Interviewer: What surface does this nanobody cover?

Designer: A mostly helical face of the bacterial chaperone SurA, along with some adjoining loops. All structures and outcomes here are computed rather than measured, so they may be mistaken.

Interviewer: The target sequence is: MPAPRARRKAPLWLACGLLPAALGIALGSGVTAHAAPPPPAPAVEEGRVVDRVVAVIEGQVLTQSELEMEARVALIQRGAVQAAALPLDEQTLRGALELSINQRLQVLSADRLQAFPAEPAEVEARLDAVRARLGGEVALQRFLDRHGVDRDALEAVLARGLRAERILDSRVRLKAQVSEAEVRHHYDAHRDLYPGEFDQAARTAIREELVRARYGELAAQALAEVRRSAQVRRVAPFAREARR

The starting nanobody is: EVQLVESGGGLVQAGGSLRLFCAASGFTLRLAQVAWLRQAPGKRREWVAYIEDTKFIAYADSVRDRFTISRDNAKNTVSLQMNSLKPEDTAIYFCAANRYPTSLGWFDLEKFDHWGQGTQVTVSS

Computed backbone of the complex, before any changes:
Amino acid sequence: MPAPRARRKAPLWLACGLLPAALGIALGSGVTAHAAPPPPAPAVEEGRVVDRVVAVIEGQVLTQSELEMEARVALIQRGAVQAAALPLDEQTLRGALELSINQRLQVLSADRLQAFPAEPAEVEARLDAVRARLGGEVALQRFLDRHGVDRDALEAVLARGLRAERILDSRVRLKAQVSEAEVRHHYDAHRDLYPGEFDQAARTAIREELVRARYGELAAQALAEVRRSAQVRRVAPFAREARR
Amino acid sequence: EVQLVESGGGLVQAGGSLRLFCAASGFTLRLAQVAWLRQAPGKRREWVAYIEDTKFIAYADSVRDRFTISRDNAKNTVSLQMNSLKPEDTAIYFCAANRYPTSLGWFDLEKFDHWGQGTQVTVSS
């Protein structure tokens, strides 16, 4: 049972004149309700500009700090855990940018339809995998602290990837199915690969291979079409070099 | 049929360079996830370098900054430039592909369904 806890008096976070104090912040100054979402919460070093625009993807701004977090997550997901803890080079950022563009373009189409939300259990499973690759909860928290990433931001990156995958799948899965006639034709044409009888095990194996091949071709076409029609403006110098 | 063939292996002195090639026939590498792996004598096979259709690239720590993976879509090949070679890099190097990736960037070696036969790299002191 949780103790009552309410901190009625949050430390005064200053009334920098931006927030009305309706909710217990501030000595200080009246502020209205938030007019815009807060900026991403990167770690900010004193006296330095920490964040800048890398690209604009269908009107959505992608910042340097957002791309760096996505790149580190992508490295972890690919098993390059030690590399994810090191400074990121421009080649890595360029590749991560292309991945980010693909994922964001897929998610935008689903947002227009209000479809394919990321399921909490699936997001948790991906977080568990990241945690395991980093070496456990302490290692995960250390990674987050070192790179100025909060856990909600990490979960949002994982959720976007899940949604992008589900959206792509929804566009191609049914079209990728093959007929029994196609399975039989493949068996007859490749008897050297299938020397046994055309039994249920052979049918299943052939169907799985044919569906996988068709799925891959359709998925590639779907991604290429979305990418071809998208408005993407690359702003940072390294982002423009990816076109080479 | 569908094939991956590695080439470019050989004997080289420490500090030297080699370039490995992985050529595909019967399918295109343009849309595939492609990895280089290696197996040293008495050791488990380990991942070395990875490239996907977005050109996202990752390297194992032991080869980072010394090895470079690249893809040539016109020649339907993936290459691995290996610089500053060390005796510890001695291994059989394999090219592997997931021809039909179904995820946006999620790496899963279990889905790599085609493998080459390997090419030997030997780095002498």

Numbering runs sequentially along each chain, with no antibody scheme. True or false: the binder mutation T54R strengthens binding.

Designer: False; predicted binding gets far weaker. In CDR2, T54 rests against target E98 and L99, whereas the mutant cannot be placed reliably. Arginine may simply be too large here, despite the nearby negative charge.

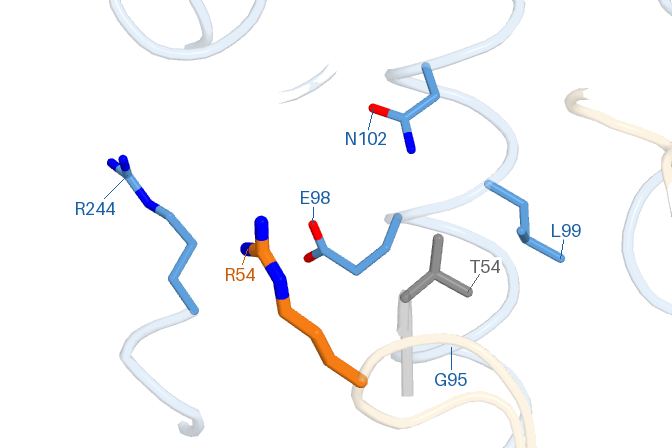
T54R near target E98 and L99, with the old side chain gray, the new one orange and target residues blue. Only one of the repeated predictions is pictured each time, with dashes for its possible hydrogen bonds; a bond that most other predictions lack is treated as absent in the text.

Interviewer: How does P101Y/W106I/F107P fare against the starting design?

Designer: It is predicted to fare better and becomes the current lead. In CDR3, Y101 reaches target A219 and L223, where proline has no lasting contact. I106 settles against target Q77, which tryptophan only grazes, and P107 keeps the contact with target R78. Binder D113 gains a salt bridge to target R212, while binder L104 loses a backbone hydrogen bond. No single mutation can take the credit.

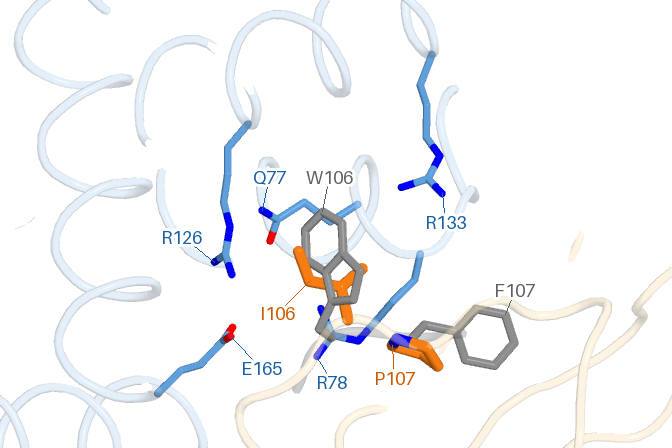
W106I/F107P with target Q77, R78, R126, R133 and E165.

Interviewer: In which direction does K55G/A58I shift affinity?

Designer: Upward, by prediction, making this the current lead. CDR2 position 55 stays marginal to the interface, but I58 lies against target R78 and A80, where alanine only skims the surface. Better nonpolar packing could help, as could glycine's backbone freedom.

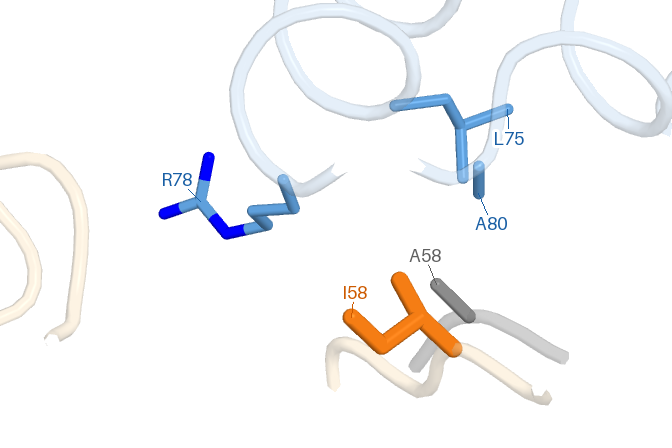
A58I with target L75, R78 and A80.

Interviewer: Is F56Y predicted to strengthen or weaken binding?

Designer: Predicted to weaken it greatly. Binder F56 nestles among target A74, L75, R78, G95 and A96. Tyrosine keeps those neighbors and adds hydrogen bonds to the backbone of target A71 and L75. The contacts alone don't explain the loss, but burying a hydroxyl may cost more than those bonds repay.

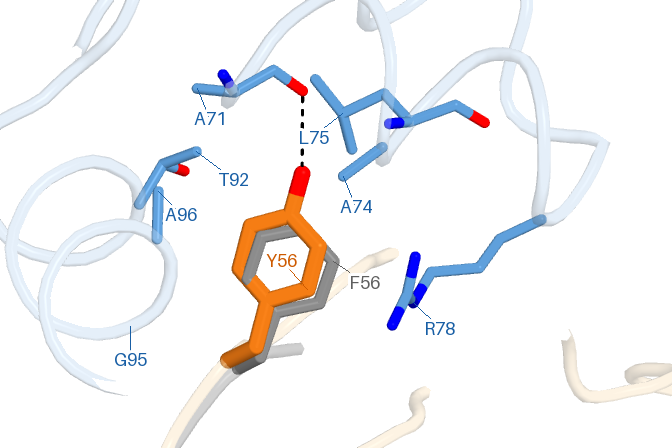
F56Y among target A71, A74, L75, R78, G95 and A96.

Interviewer: Imagine the current lead with only I58A/Y101F/G105S changed. How would its affinity compare?

Designer: Predicted affinity is comparable, so the lead stays. A58 gives up isoleucine's packing, and F101 loses the hydrogen bond to target N102 and the contact with target L223 that tyrosine makes in the lead. CDR3 position 105 remains peripheral. A new backbone hydrogen bond from binder S103 to target R78 might compensate.

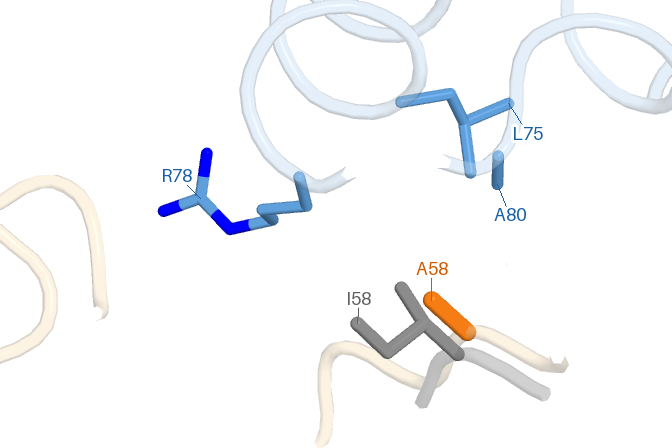
I58A beside target L75, R78 and A80.

Interviewer: True or false: F112L strengthens binding.

Designer: False; modelled binding is essentially unchanged. The binder shifts its position, but neither side chain at this CDR3 site consistently touches the target, which probably explains the tolerance.

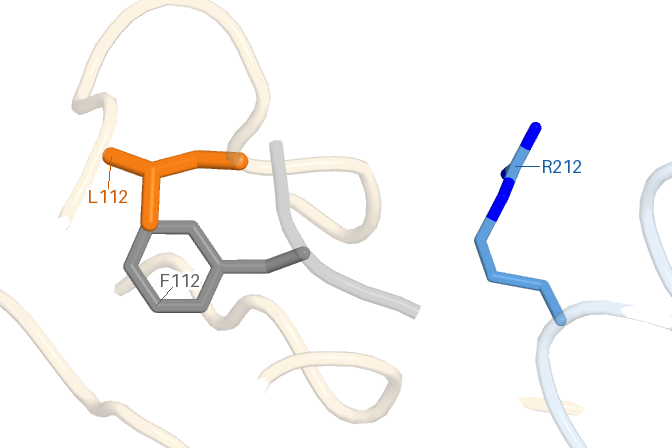
F112L with target R212.

Interviewer: How does Y101T fare against the current lead?

Designer: About equally, in the predictions. Threonine gives up tyrosine's contacts with target N102 and L223 and merely brushes target G216. That suggests those contacts add little.

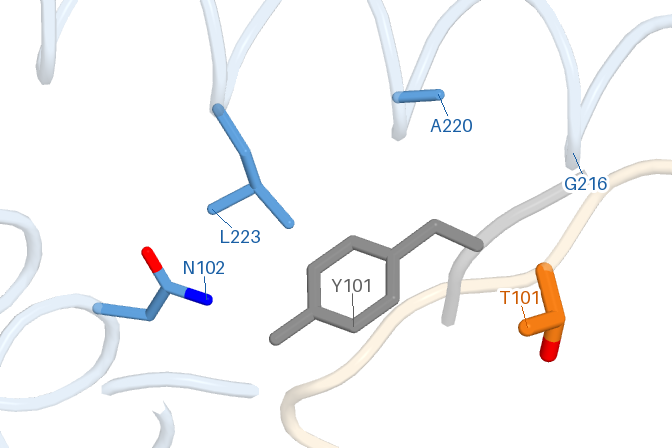
Y101T with target N102, G216, A220 and L223.

Interviewer: Which way does I58E move affinity?

Designer: Downward; expected affinity drops sharply. Isoleucine's fit against target R78 and A80 gives way to a complex with no dependable arrangement. Since alanine is tolerated in an earlier mutant, the likelier problem is putting a charge into a largely nonpolar contact, even with an arginine nearby.

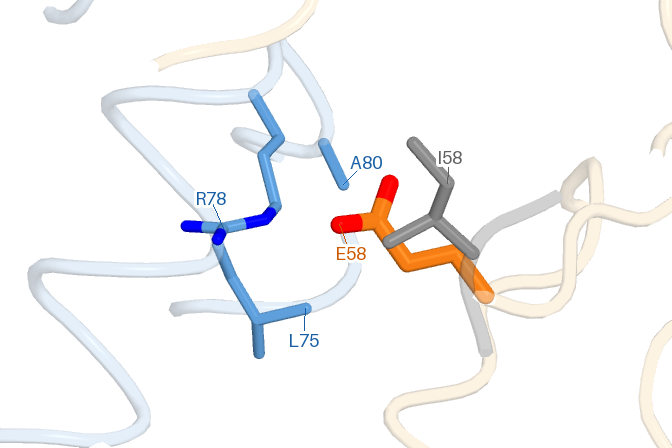
I58E with target L75, R78 and A80.

Interviewer: Should G105D strengthen or weaken binding?

Designer: Neither; predicted binding stays about the same, and the lead stands. Glycine grazes target R78 and E165, and aspartate only R78. The binder repositions, gaining contacts that include a salt bridge from its R99 to target E209, without evident net benefit.

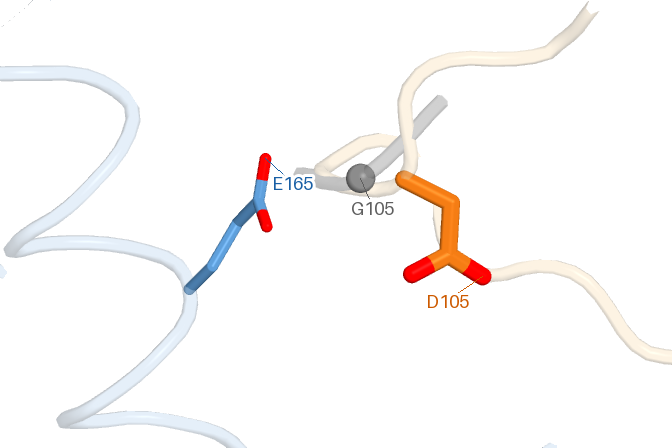
G105D near target E165.

Interviewer: Suppose a mutant differs from the current lead only by I58A/Y101F. How does its affinity compare?

Designer: Computed affinity is roughly unchanged. Again A58 only skims target L75 and A80, and F101 loses tyrosine's contacts, while binder I106 picks up target R126. The pair is therefore tolerated without G105S, which cautions against crediting isoleucine alone for the K55G/A58I gain.

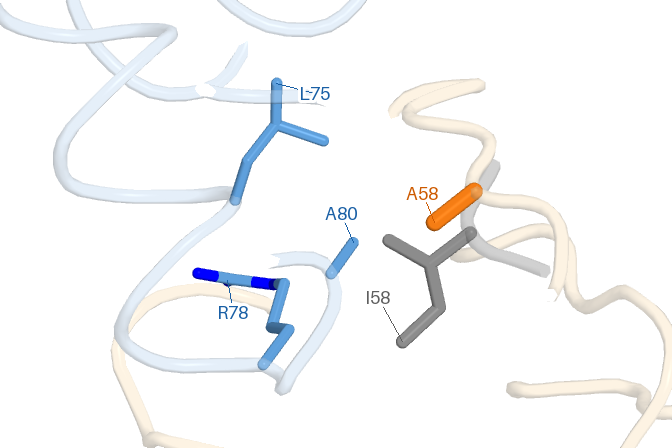
I58A with target L75, R78 and A80.

Interviewer: True or false: E52N/I106Y strengthens binding.

Designer: False; modelled binding gets much weaker. In CDR2, E52 forms a salt bridge with target R78, whereas neutral asparagine just brushes target L99. Position 106 trades target Q77 for A74, the binder shifts, and its P107 leaves R78. New salt bridges elsewhere don't make up the difference. Losing the hold on R78 is a plausible cause, though tyrosine's bulk may also contribute.

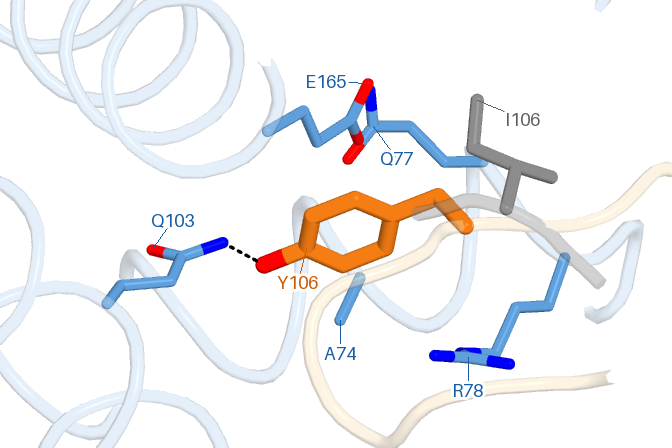
I106Y with target A74, Q77, R78, Q103 and E165.

Interviewer: How does Y101N/G105S fare against the current lead?

Designer: It is predicted to fare about equally, so neither mutation is kept. N101 loses tyrosine's contacts with target N102 and L223, and S105 skirts target R78 and E165 much as glycine does. Both positions appear permissive.

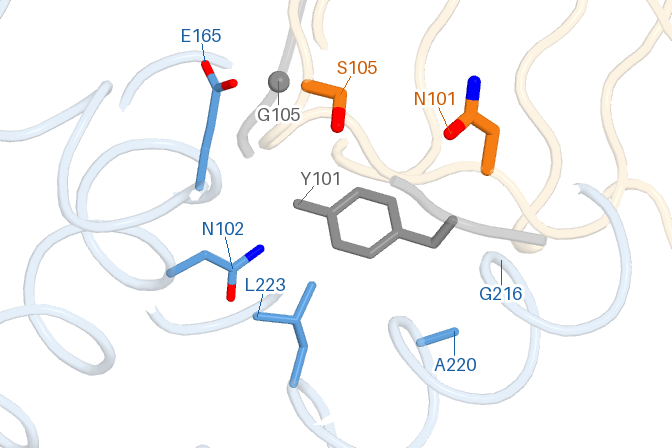
Y101N/G105S with target N102, E165, G216, A220 and L223.

Interviewer: Predict the direction in which E52D/Y100H shifts affinity.

Designer: Downward; affinity is expected to drop. Aspartate keeps the negative charge but loses the salt bridge to target R78, perhaps because it is one carbon shorter. In CDR3, Y100 leans on target A213, while histidine finds no stable partner. Either loss could matter.

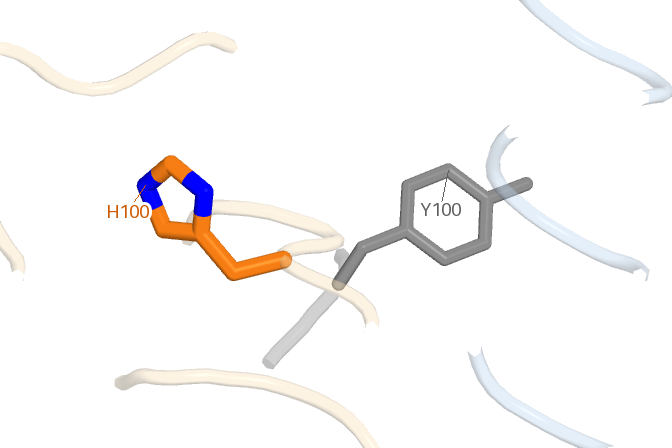
Y100H, with the old binder laid onto the new pose and no target residue close enough to be drawn.

Interviewer: Is L104N predicted to strengthen or weaken binding?

Designer: Predicted to strengthen it, and this becomes the current lead. In CDR3, leucine touches target N102, Q103, A164, E165, L168 and L223, yet asparagine makes no lasting contact, so the local contacts don't explain the gain. The binder moves, bringing its L31 onto target A220, its F56 onto target L99 and its R99 into a salt bridge with target E209, while its D61 leaves target Q82. Removing leucine may let the rest of the interface seat better.

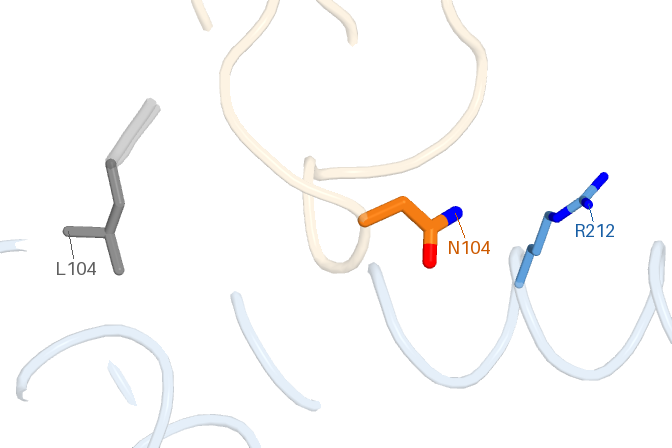
L104N with target R212, the old binder laid onto the new pose.

Interviewer: Imagine adding only L31N/F56Y to that lead. How would affinity compare?

Designer: Predicted affinity is far lower. In CDR1, L31 rests on target E217 and A220, and F56 occupies its pocket, but the mutant has no reliable placement. F56Y is damaging by itself in an earlier lead and may be enough here, so the effect of L31N is unresolved.

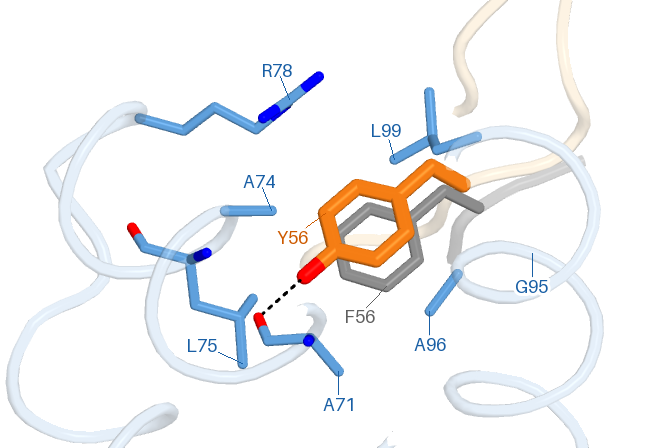
F56Y with target A71, A74, L75, R78, G95, A96 and L99.

Interviewer: Which design comes out best overall?

Designer: The one carrying K55G/A58I/P101Y/L104N/W106I/F107P. It has a confidently modelled interface and is predicted to bind far better than the start. Its sequence is: EVQLVESGGGLVQAGGSLRLFCAASGFTLRLAQVAWLRQAPGKRREWVAYIEDTGFIIYADSVRDRFTISRDNAKNTVSLQMNSLKPEDTAIYFCAANRYYTSNGIPDLEKFDHWGQGTQVTVSS

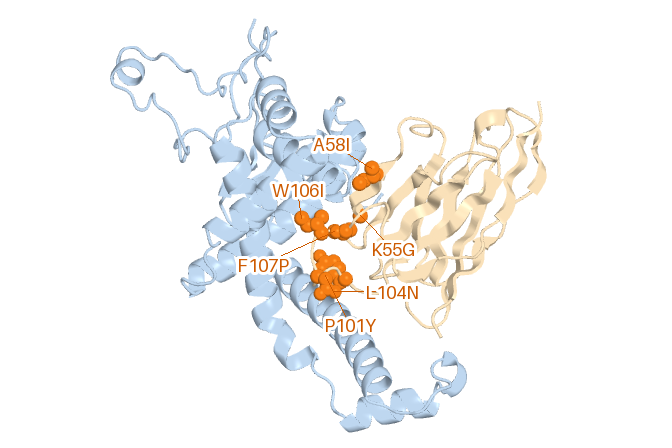
The whole final complex, with the target pale blue, the binder pale orange and side chains that differ from the start as orange spheres.

Interviewer: So what does this target want from a binder?

Designer: The predictions favor surrounding target R78. Binder E52 supplies an acid long enough for a salt bridge, while F56, I58, P107 and L109 provide nonpolar packing. They favor phenylalanine at 56, a compact threonine at 54 and a nonpolar side chain at 58. Farther out, binder L31, R99 and Y100 engage the target stretch from E209 to A220, binder I106 meets target Q77 and R126, and binder D108 pairs with target R133. Asparagine is preferred to leucine at 104, and positions 101, 105 and 112 tolerate the substitutions tried.

They disfavor arginine at 54, tyrosine at 56, glutamate at 58 and the combinations that break the E52 salt bridge. Extra contacts alone do not guarantee better predicted binding.